# Side-chain substitutions in a minibinder against a DUF2147 protein

The target was a DUF2147 domain-containing protein from *Fulvitalea axinellae*.

Target sequence: MRNFLSVFFVLFASVSFAGNPKSKGIAGQWDIKGQNYTAIYQMDAYRGKYYGRLIEYTQAGKTIKGGKEDYFISDVQKSKGGGFIGKFYTPDGKEHKFTLTWKSDTELEAKIDIGGKISVEQWTKRK

Starting binder sequence: SKELADKIFNIIKDYMEKKEGPGKFKVSDFPGLFSIIRIANIYKDNPEELLKEIKKFENYEGFDEEDRKVLKEVIKLIKES

The predicted pose of the binder on its target:
């Protein structure tokens, strides 16, 4: 059984333009540097929120591709502090809180609370 | 440690490749096993807490019998680390 549990909405925000010029939004592709891995995420805007899917994941010199419907970040919206707050899903169906904080015009720091441990990622905007 | 996390990653990636073929699988084909990869990176420096988190997958409904054998292999590796 290889069915994914993370498909809880239809992908249609992909028509939103990468690099939306109207705001300091987060739509588009991001290079991700984790503690022991790198990745690429696609953030799609939809109805005032953002949703993220995995494009690829690289660890130990080996790369695994994401599928077009591998959404695992949802309901990301602006927070009062000028960053973002949203939901991160592990495939077991558990929801985790996740925040994004601006480090520069093109860089975000993500913090993901998994089981009481904070996972940190550095996000750099791709072109 | 990084070595433990990478060994877990390699065990799981080798299984994925054997089952679907090299370059012919995606993360969404193996969601539970990819969660284990992420958790191992988060808890790589605390094997006791890592074991606790990984054992929660013994009851994950998304695993078939082959996936569960991989889970047992990962658990054994953590206990031996």
């Amino acid at each position: 059984m290889r069915n994914f549990l993370s498909v809880f909405f239809v992908l249609f925000a992909s028509v939103s333009f990468a690099g939306n010029p109207k705001s300091k939004g987060i739509a588009g592709q991001w290079d991700i540097k984790g503690q022991n891995y790198t990745a690429i995420y696609q953030m799609d805007a939809y109805r005032g929120k953002y949703y993220g899917r995995l494009i690829e994941y690289t660890q130990a010199g080996k790369t695994i591709k994401g599928g077009k419907e591998d959404y695992f970040i949802s309901d990301v919206q602006k927070s009062k502090g000028g960053g973002f707050i949203g939901k991160f899903y592990t495939p077991d169906g558990k929801e985790h809180k996740f925040t994004l904080t601006w480090k520069s015009d093109t860089e975000l720091e993500a913090k993901i609370d998994i089981g009481g441990k904070i996972s940190v990622e550095q996000w750099t905007k791709r072109k | 440690s990084k070595e433990l996390a990478d060994k877990i990653f390699n065990i799981i990636k080798d299984y994925m490749e054997k089952k679907e073929g090299p370059g012919k699988f995606k993360v969404s084909d193996f969601p539970g096993l990819f969660s284990i990869i992420r958790i191992a990176n988060i808890y790589k420096d605390n094997p006791e807490e890592l074991l606790k988190e990984i054992k929660k997958f013994e009851n994950y409904e998304g695993f078939d019998e082959e996936d569960r054998k991989v889970l047992k292999e990962v658990i054994k590796l953590i206990k031996e680390s």

All structures and effects on binding described here were computed, and should be read as plausible estimates rather than measurements.

## 1. Methionine 16 to valine

Met16, in the binder's first helix, only grazed the target's Ile64. The calculation strongly disfavored valine relative to the starting design, and the mutant could not be placed reliably on the target. So slight a contact hardly explained the result. Valine branches at its beta carbon, which suits helices poorly, and may have disturbed the binder's own structure.

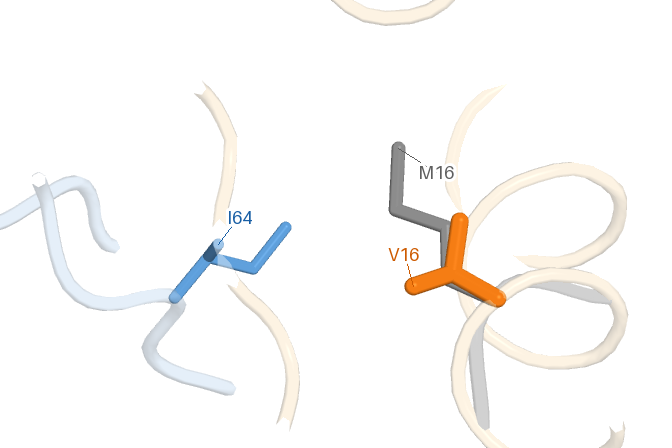
Methionine 16 to valine, overlaid on the earlier pose near the target's Ile64, with the old side chain gray, the new one orange and the target blue. Here and below, any dashes link polar atoms that lie close in one sampled model; only those that persist from model to model count as bonds in the text.

## 2. Lysine 13 to isoleucine, aspartate 29 to asparagine, phenylalanine 34 to leucine and phenylalanine 57 to tyrosine

The binder's Lys13 lay against the target's Lys62 and Ile64, Phe34 against Leu54 and Tyr57, and Phe57 against Asp92. Asp29 had no lasting partner. Together, the substitutions were strongly disfavored.

Ile13 kept only Ile64, Leu34 moved to the target's Pro91, Tyr57 of the binder hydrogen-bonded to Asp92, and Asn29 stayed free. Losing the aromatic packing at position 34 was a plausible cause, though no substitution was isolated.

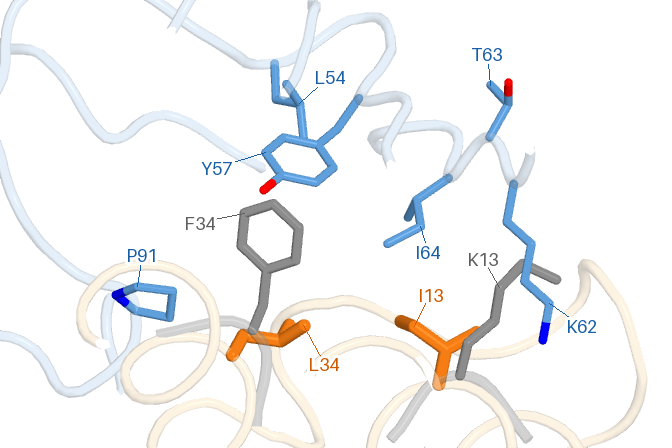
Lysine 13 to isoleucine and phenylalanine 34 to leucine, with the target's Leu54, Tyr57, Lys62, Ile64 and Pro91.

## 3. Alanine 5 to aspartate

Ala5, early in the first helix, sat just within reach of the target's Asn36 and Gln59. Aspartate was heavily disfavored by the calculation, and no dependable binding arrangement emerged. A larger, charged group may have been hard to accommodate so near the target without giving up its surrounding water.

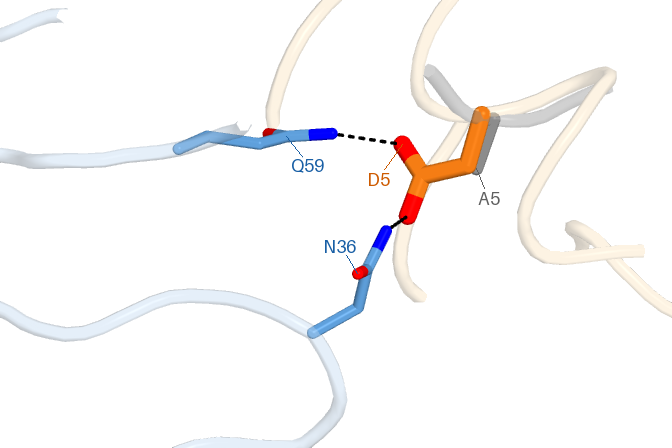
Alanine 5 to aspartate, beside the target's Asn36 and Gln59.

## 4. Aspartate 64 to threonine

The binder's Asp64 occupied a loop and made no persistent contact with the target. The calculation was essentially indifferent to threonine, and the starting design remained the running best. Thr64 also stayed out of the interface, which probably explained the neutral result despite small contact changes elsewhere.

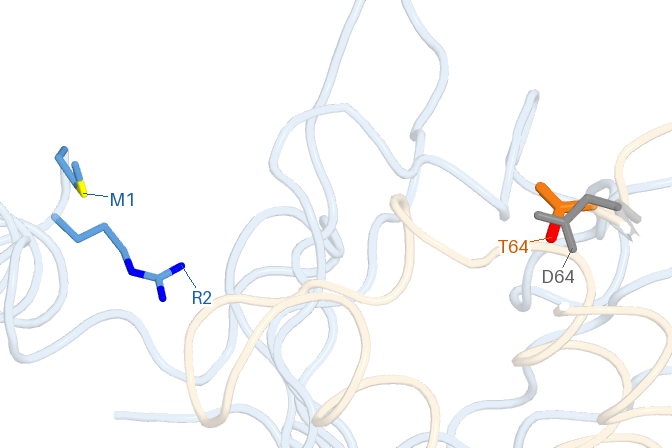
Aspartate 64 to threonine, shown with the target's Met1 and Arg2.

## 5. Methionine 16 to isoleucine

This substitution again replaced the first-helix methionine that brushed the target's Ile64. It was strongly disfavored, leaving the position of the binder uncertain. Isoleucine is hydrophobic and about as large as methionine, so the beta branch it shares with valine seemed a likelier problem than lost bulk.

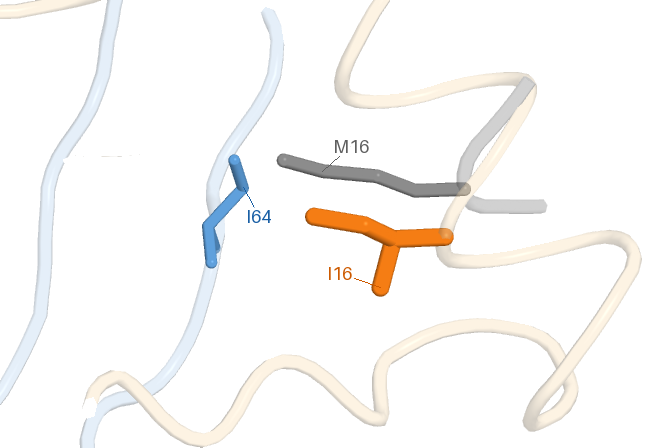
Methionine 16 to isoleucine, near the target's Ile64.

## 6. Phenylalanine 9 to leucine

From the first helix, the binder's Phe9 spread across the target's Tyr57, Gln59, Ala60, Lys62 and Ile64. The calculation disfavored leucine by a wide margin and gave no trustworthy complex. Hydrophobic character alone was apparently insufficient here: a broad, flat ring can cover a stretch of strand surface that leucine cannot.

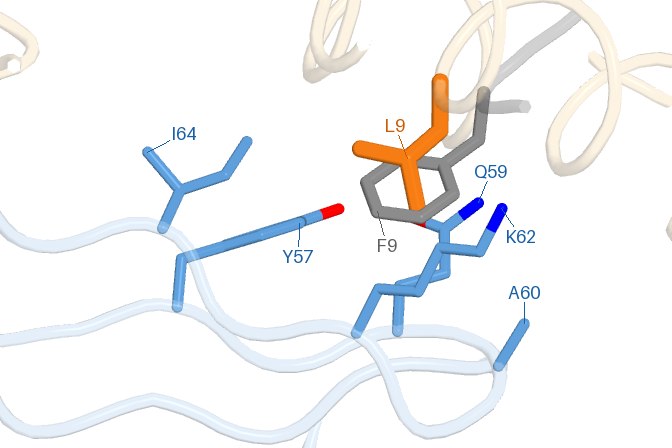
Phenylalanine 9 to leucine, among the target's Tyr57, Gln59, Ala60, Lys62 and Ile64.

## 7. Isoleucine 37 to glycine

Ile37, in the binder's second helix, rested on the target's Tyr57. The glycine mutant was strongly disfavored and had no well-defined placement. Glycine removes the side chain and makes a helix more flexible, so both packing and backbone stability probably suffered.

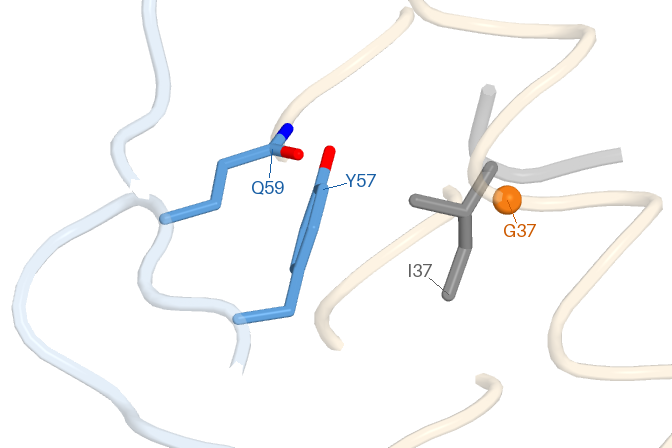
Isoleucine 37 to glycine, with the target's Tyr57 and Gln59.

## 8. Proline 31 to leucine

The binder's Pro31, in the second helix, touched Pro91 in a target loop. Leucine was favored by the calculation, and this mutant became the running best.

Leu31 packed against the target's Phe72 and Tyr89. The binder also shifted, bringing its Met16 onto the target's Ile64 while its Phe25 lost that contact. Leucine probably helped by reaching an aromatic patch that proline could not, although relieving proline's constraint on the helix may also have mattered.

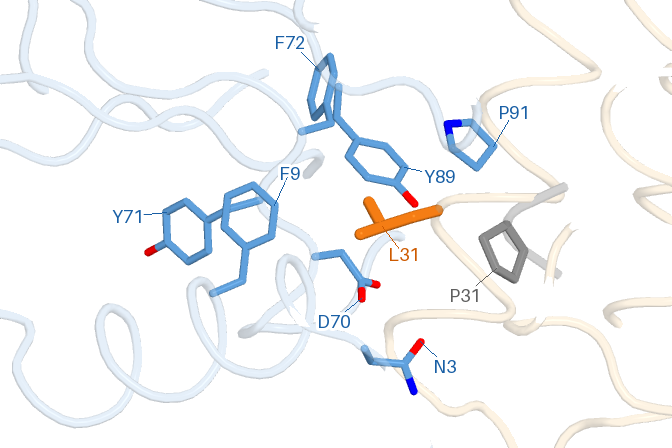
Proline 31 to leucine, with target residues including Asp70, Phe72, Tyr89 and Pro91.

## 9. Methionine 16 to glutamine

In the running best, now carrying Leu31, Met16 leaned on the target's Ile64. The calculation disfavored glutamine. Gln16 held no steady contact with the target, though the binder gained packing elsewhere. Glutamine resembles methionine in length and has no beta branch, so its polar tip was the likely mismatch with the nonpolar Ile64.

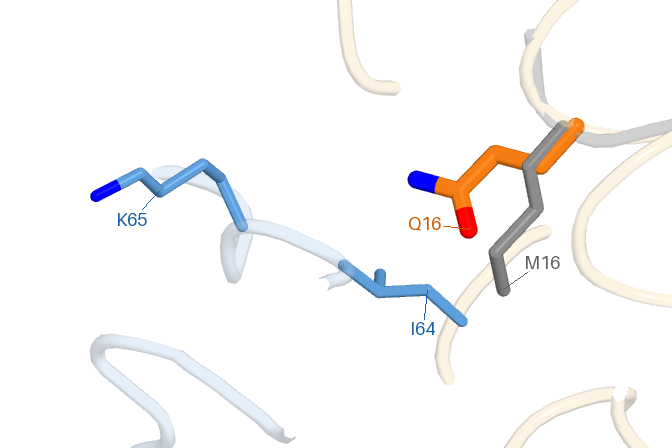
Methionine 16 to glutamine, near the target's Ile64 and Lys65.

## 10. Alanine 5 to methionine, lysine 13 to arginine, leucine 31 to tyrosine and tyrosine 43 to histidine

In the first helix, Ala5 made a backbone hydrogen bond to the target's Gln59, and Lys13 lay along Lys62, Thr63 and Ile64. In the second, Leu31 met the target's Phe72 and Tyr89, while Tyr43 touched Lys117 and hydrogen-bonded to the backbone of Ile114 and Gly115.

This combination was heavily disfavored, and its contacts could not be assigned with confidence. Crowding at position 5 or 31, or the shorter reach of His43, might have been responsible, but their effects could not be separated.

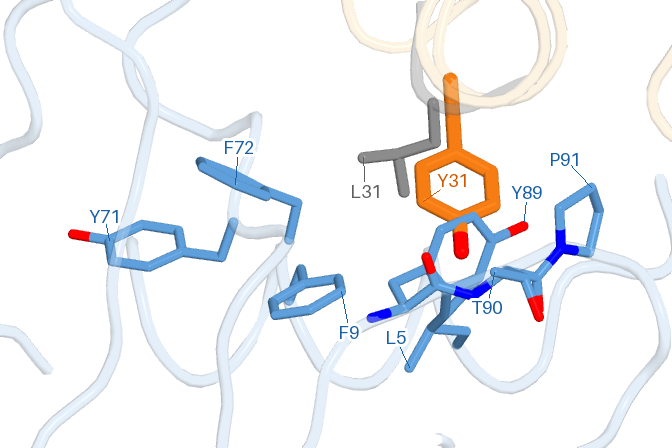
Leucine 31 to tyrosine, overlaid on the earlier pose, with target residues including Tyr71, Phe72, Tyr89 and Pro91.

## 11. Phenylalanine 30 to glutamate

Phe30, in the binder's second helix, nestled against the target's Leu54, Gly66 and Asp70. The calculation strongly disfavored glutamate and found no convincing fit. The substitution presumably removed nonpolar cover from Leu54 while bringing a negative charge close to that of Asp70.

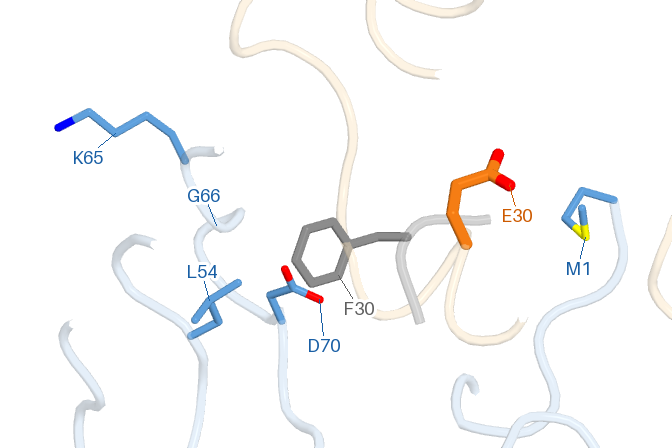
Phenylalanine 30 to glutamate, with target residues including Leu54, Gly66 and Asp70.

## 12. Lysine 13 to glutamine, serine 28 to tyrosine, leucine 31 to glutamate and arginine 38 to glutamine

The binder's Lys13 ran along the target's Lys62 to Ile64, Ser28 had no stable partner, and Leu31 contacted Phe72 and Tyr89. Arg38, in the second helix, formed a salt bridge with the target's Glu121, hydrogen-bonded to Tyr41 and lay against Phe88. The mutant was disfavored by the calculation.

In a shifted complex, Gln13 hydrogen-bonded to the target's Lys62 and Tyr28 met Asp70, but Glu31 merely skimmed Pro91 and Gln38 scarcely reached Phe88. Losing the aromatic patch and the salt bridge probably outweighed the gains, though neither loss was tested alone.

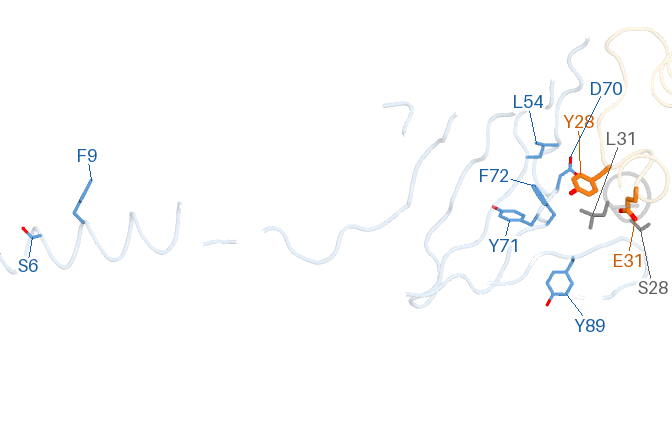
Leucine 31 to glutamate and serine 28 to tyrosine, with target residues including Leu54, Asp70, Phe72 and Tyr89.

## 13. Lysine 44 to asparagine

Lys44, in the loop after the binder's second helix, hydrogen-bonded to the target's Gln35. Asparagine was disfavored. It made only glancing contact with Gln35, and the binder moved, separating its Met16 from the target's Ile64 and its Phe30 from Leu54. Although asparagine can form hydrogen bonds, it was probably too short to preserve this one.

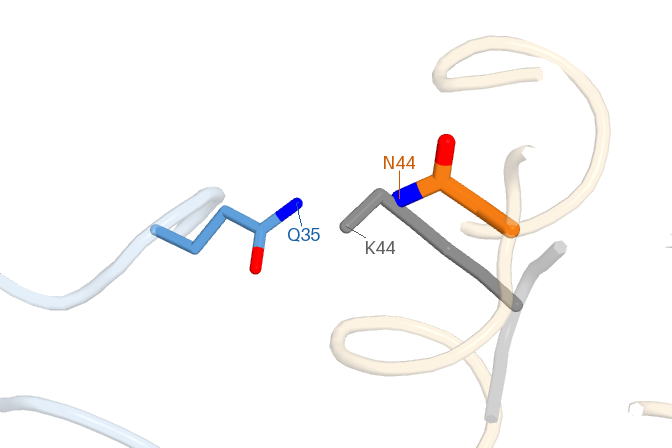
Lysine 44 to asparagine, beside the target's Gln35.

## 14. Lysine 13 to tyrosine

The binder's Lys13, lying along the target's Lys62, Thr63 and Ile64, was here replaced on its own. The calculation favored tyrosine, which joined Leu31 in the running best.

Tyr13 packed against Lys62 and Ile64. Among other rearrangements, the binder's Asp14 gained a salt bridge to Lys62, and its Phe25 took over from Met16 on Ile64. An uncharged side chain may have preserved packing while easing repulsion from the positive Lys62.

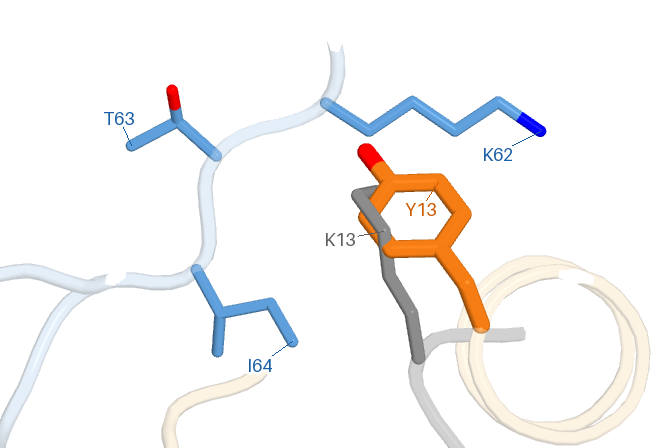
Lysine 13 to tyrosine, with the target's Lys62, Thr63 and Ile64.

## 15. Phenylalanine 9 to histidine

In the new running best, the binder's Phe9 covered the target's Tyr57, Gln59, Ala60, Lys62 and Ile64. Histidine was strongly disfavored by the calculation. His9 retained only Gln59 and Lys62, and the binder's Asn10 lost its hydrogen bond to Lys62. Taken with the leucine mutant, this suggested that the site needed a ring both large and nonpolar.

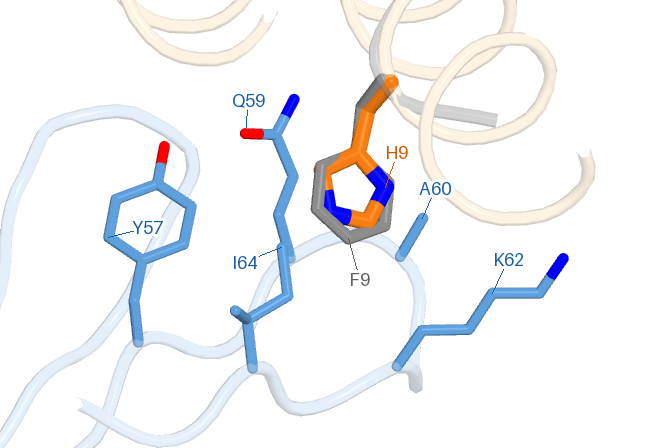
Phenylalanine 9 to histidine, among the target's Tyr57, Gln59, Ala60, Lys62 and Ile64.

## 16. Tyrosine 13 to glutamine, methionine 16 to leucine, valine 27 to serine and arginine 38 to lysine

The binder's Tyr13 touched the target's Lys62 and Ile64, while Met16 had no regular partner. Val27, at the start of the second helix, met the target's Leu54 and Ile64 and shared a backbone hydrogen bond with Lys65. Arg38 lay against the target's Tyr57 and Phe88 and paired with Glu121. The calculation favored this mutant, and all its substitutions were carried forward.

As the binder shifted, Gln13 kept the tyrosine's partners, Leu16 reached Ile64, and Ser27 traded the valine's contacts for a hydrogen bond to the target's Asp70. Lys38 retained Phe88 and the salt bridge while hydrogen-bonding to the target's Tyr37 and Tyr41. The binder's Phe30 also settled onto Leu54, Gly66 and Asp70. Better polar pairing and renewed packing may both have contributed, but no single substitution could be credited.

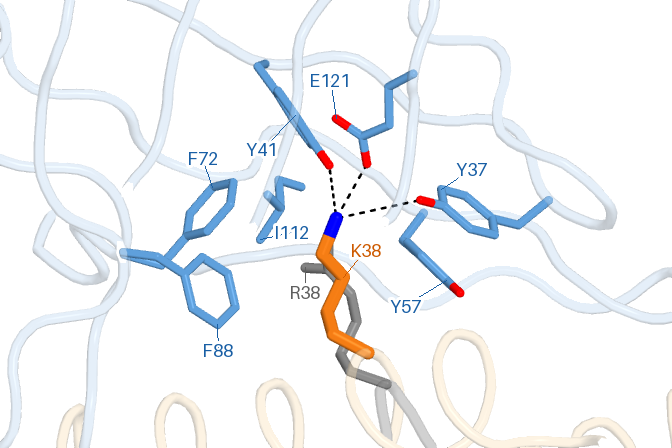
Arginine 38 to lysine, with target residues including Tyr37, Tyr41, Tyr57, Phe88 and Glu121.

## What the target asked of a binder

Mutant 16 was the best design overall, strongly favored by the calculation over the start and with a confidently predicted interface. It differed from the starting design by Gln13, Leu16, Ser27, Leu31 and Lys38.

Final binder sequence: SKELADKIFNIIQDYLEKKEGPGKFKSSDFLGLFSIIKIANIYKDNPEELLKEIKKFENYEGFDEEDRKVLKEVIKLIKES

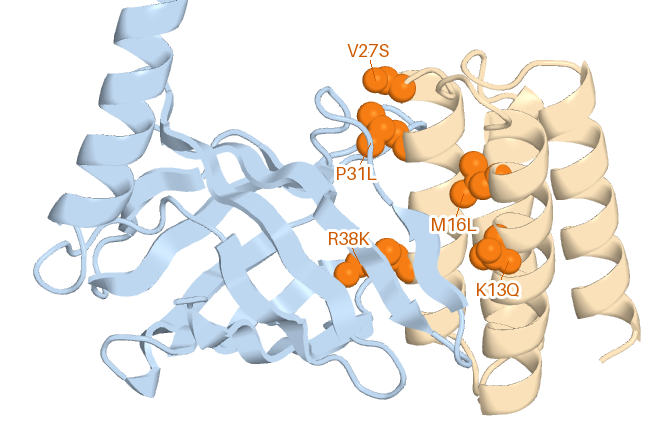
The whole final complex, with the target pale blue, the binder pale orange and side chains that differ from the start as orange spheres.

The predictions favored nonpolar side chains laid from the first two helices across the target's strands. These were phenylalanine at binder position 9 over Tyr57 and Ile64, phenylalanine at 30 over Leu54, leucine at 31 against Phe72 and Tyr89, and isoleucine at 37 on Tyr57. Phenylalanine at 34 probably belonged with them, though it was changed only in combination. Position 16 appeared to suit a nonpolar residue without a beta branch, and position 13 an uncharged one such as tyrosine or, in the final combination, glutamine.

Around this core, the favored designs kept a positive charge at binder position 38 for the target's Glu121 and a long hydrogen-bond donor at 44 for Gln35. The binder's Asn41, Ile42 and Tyr43 engaged the target in both the starting and final designs, but were never tested alone. The predictions argued against shrinking positions 9, 37 or 44, against beta-branched or polar residues at 16, and against acidic residues at 5, 30 and, less certainly, 31.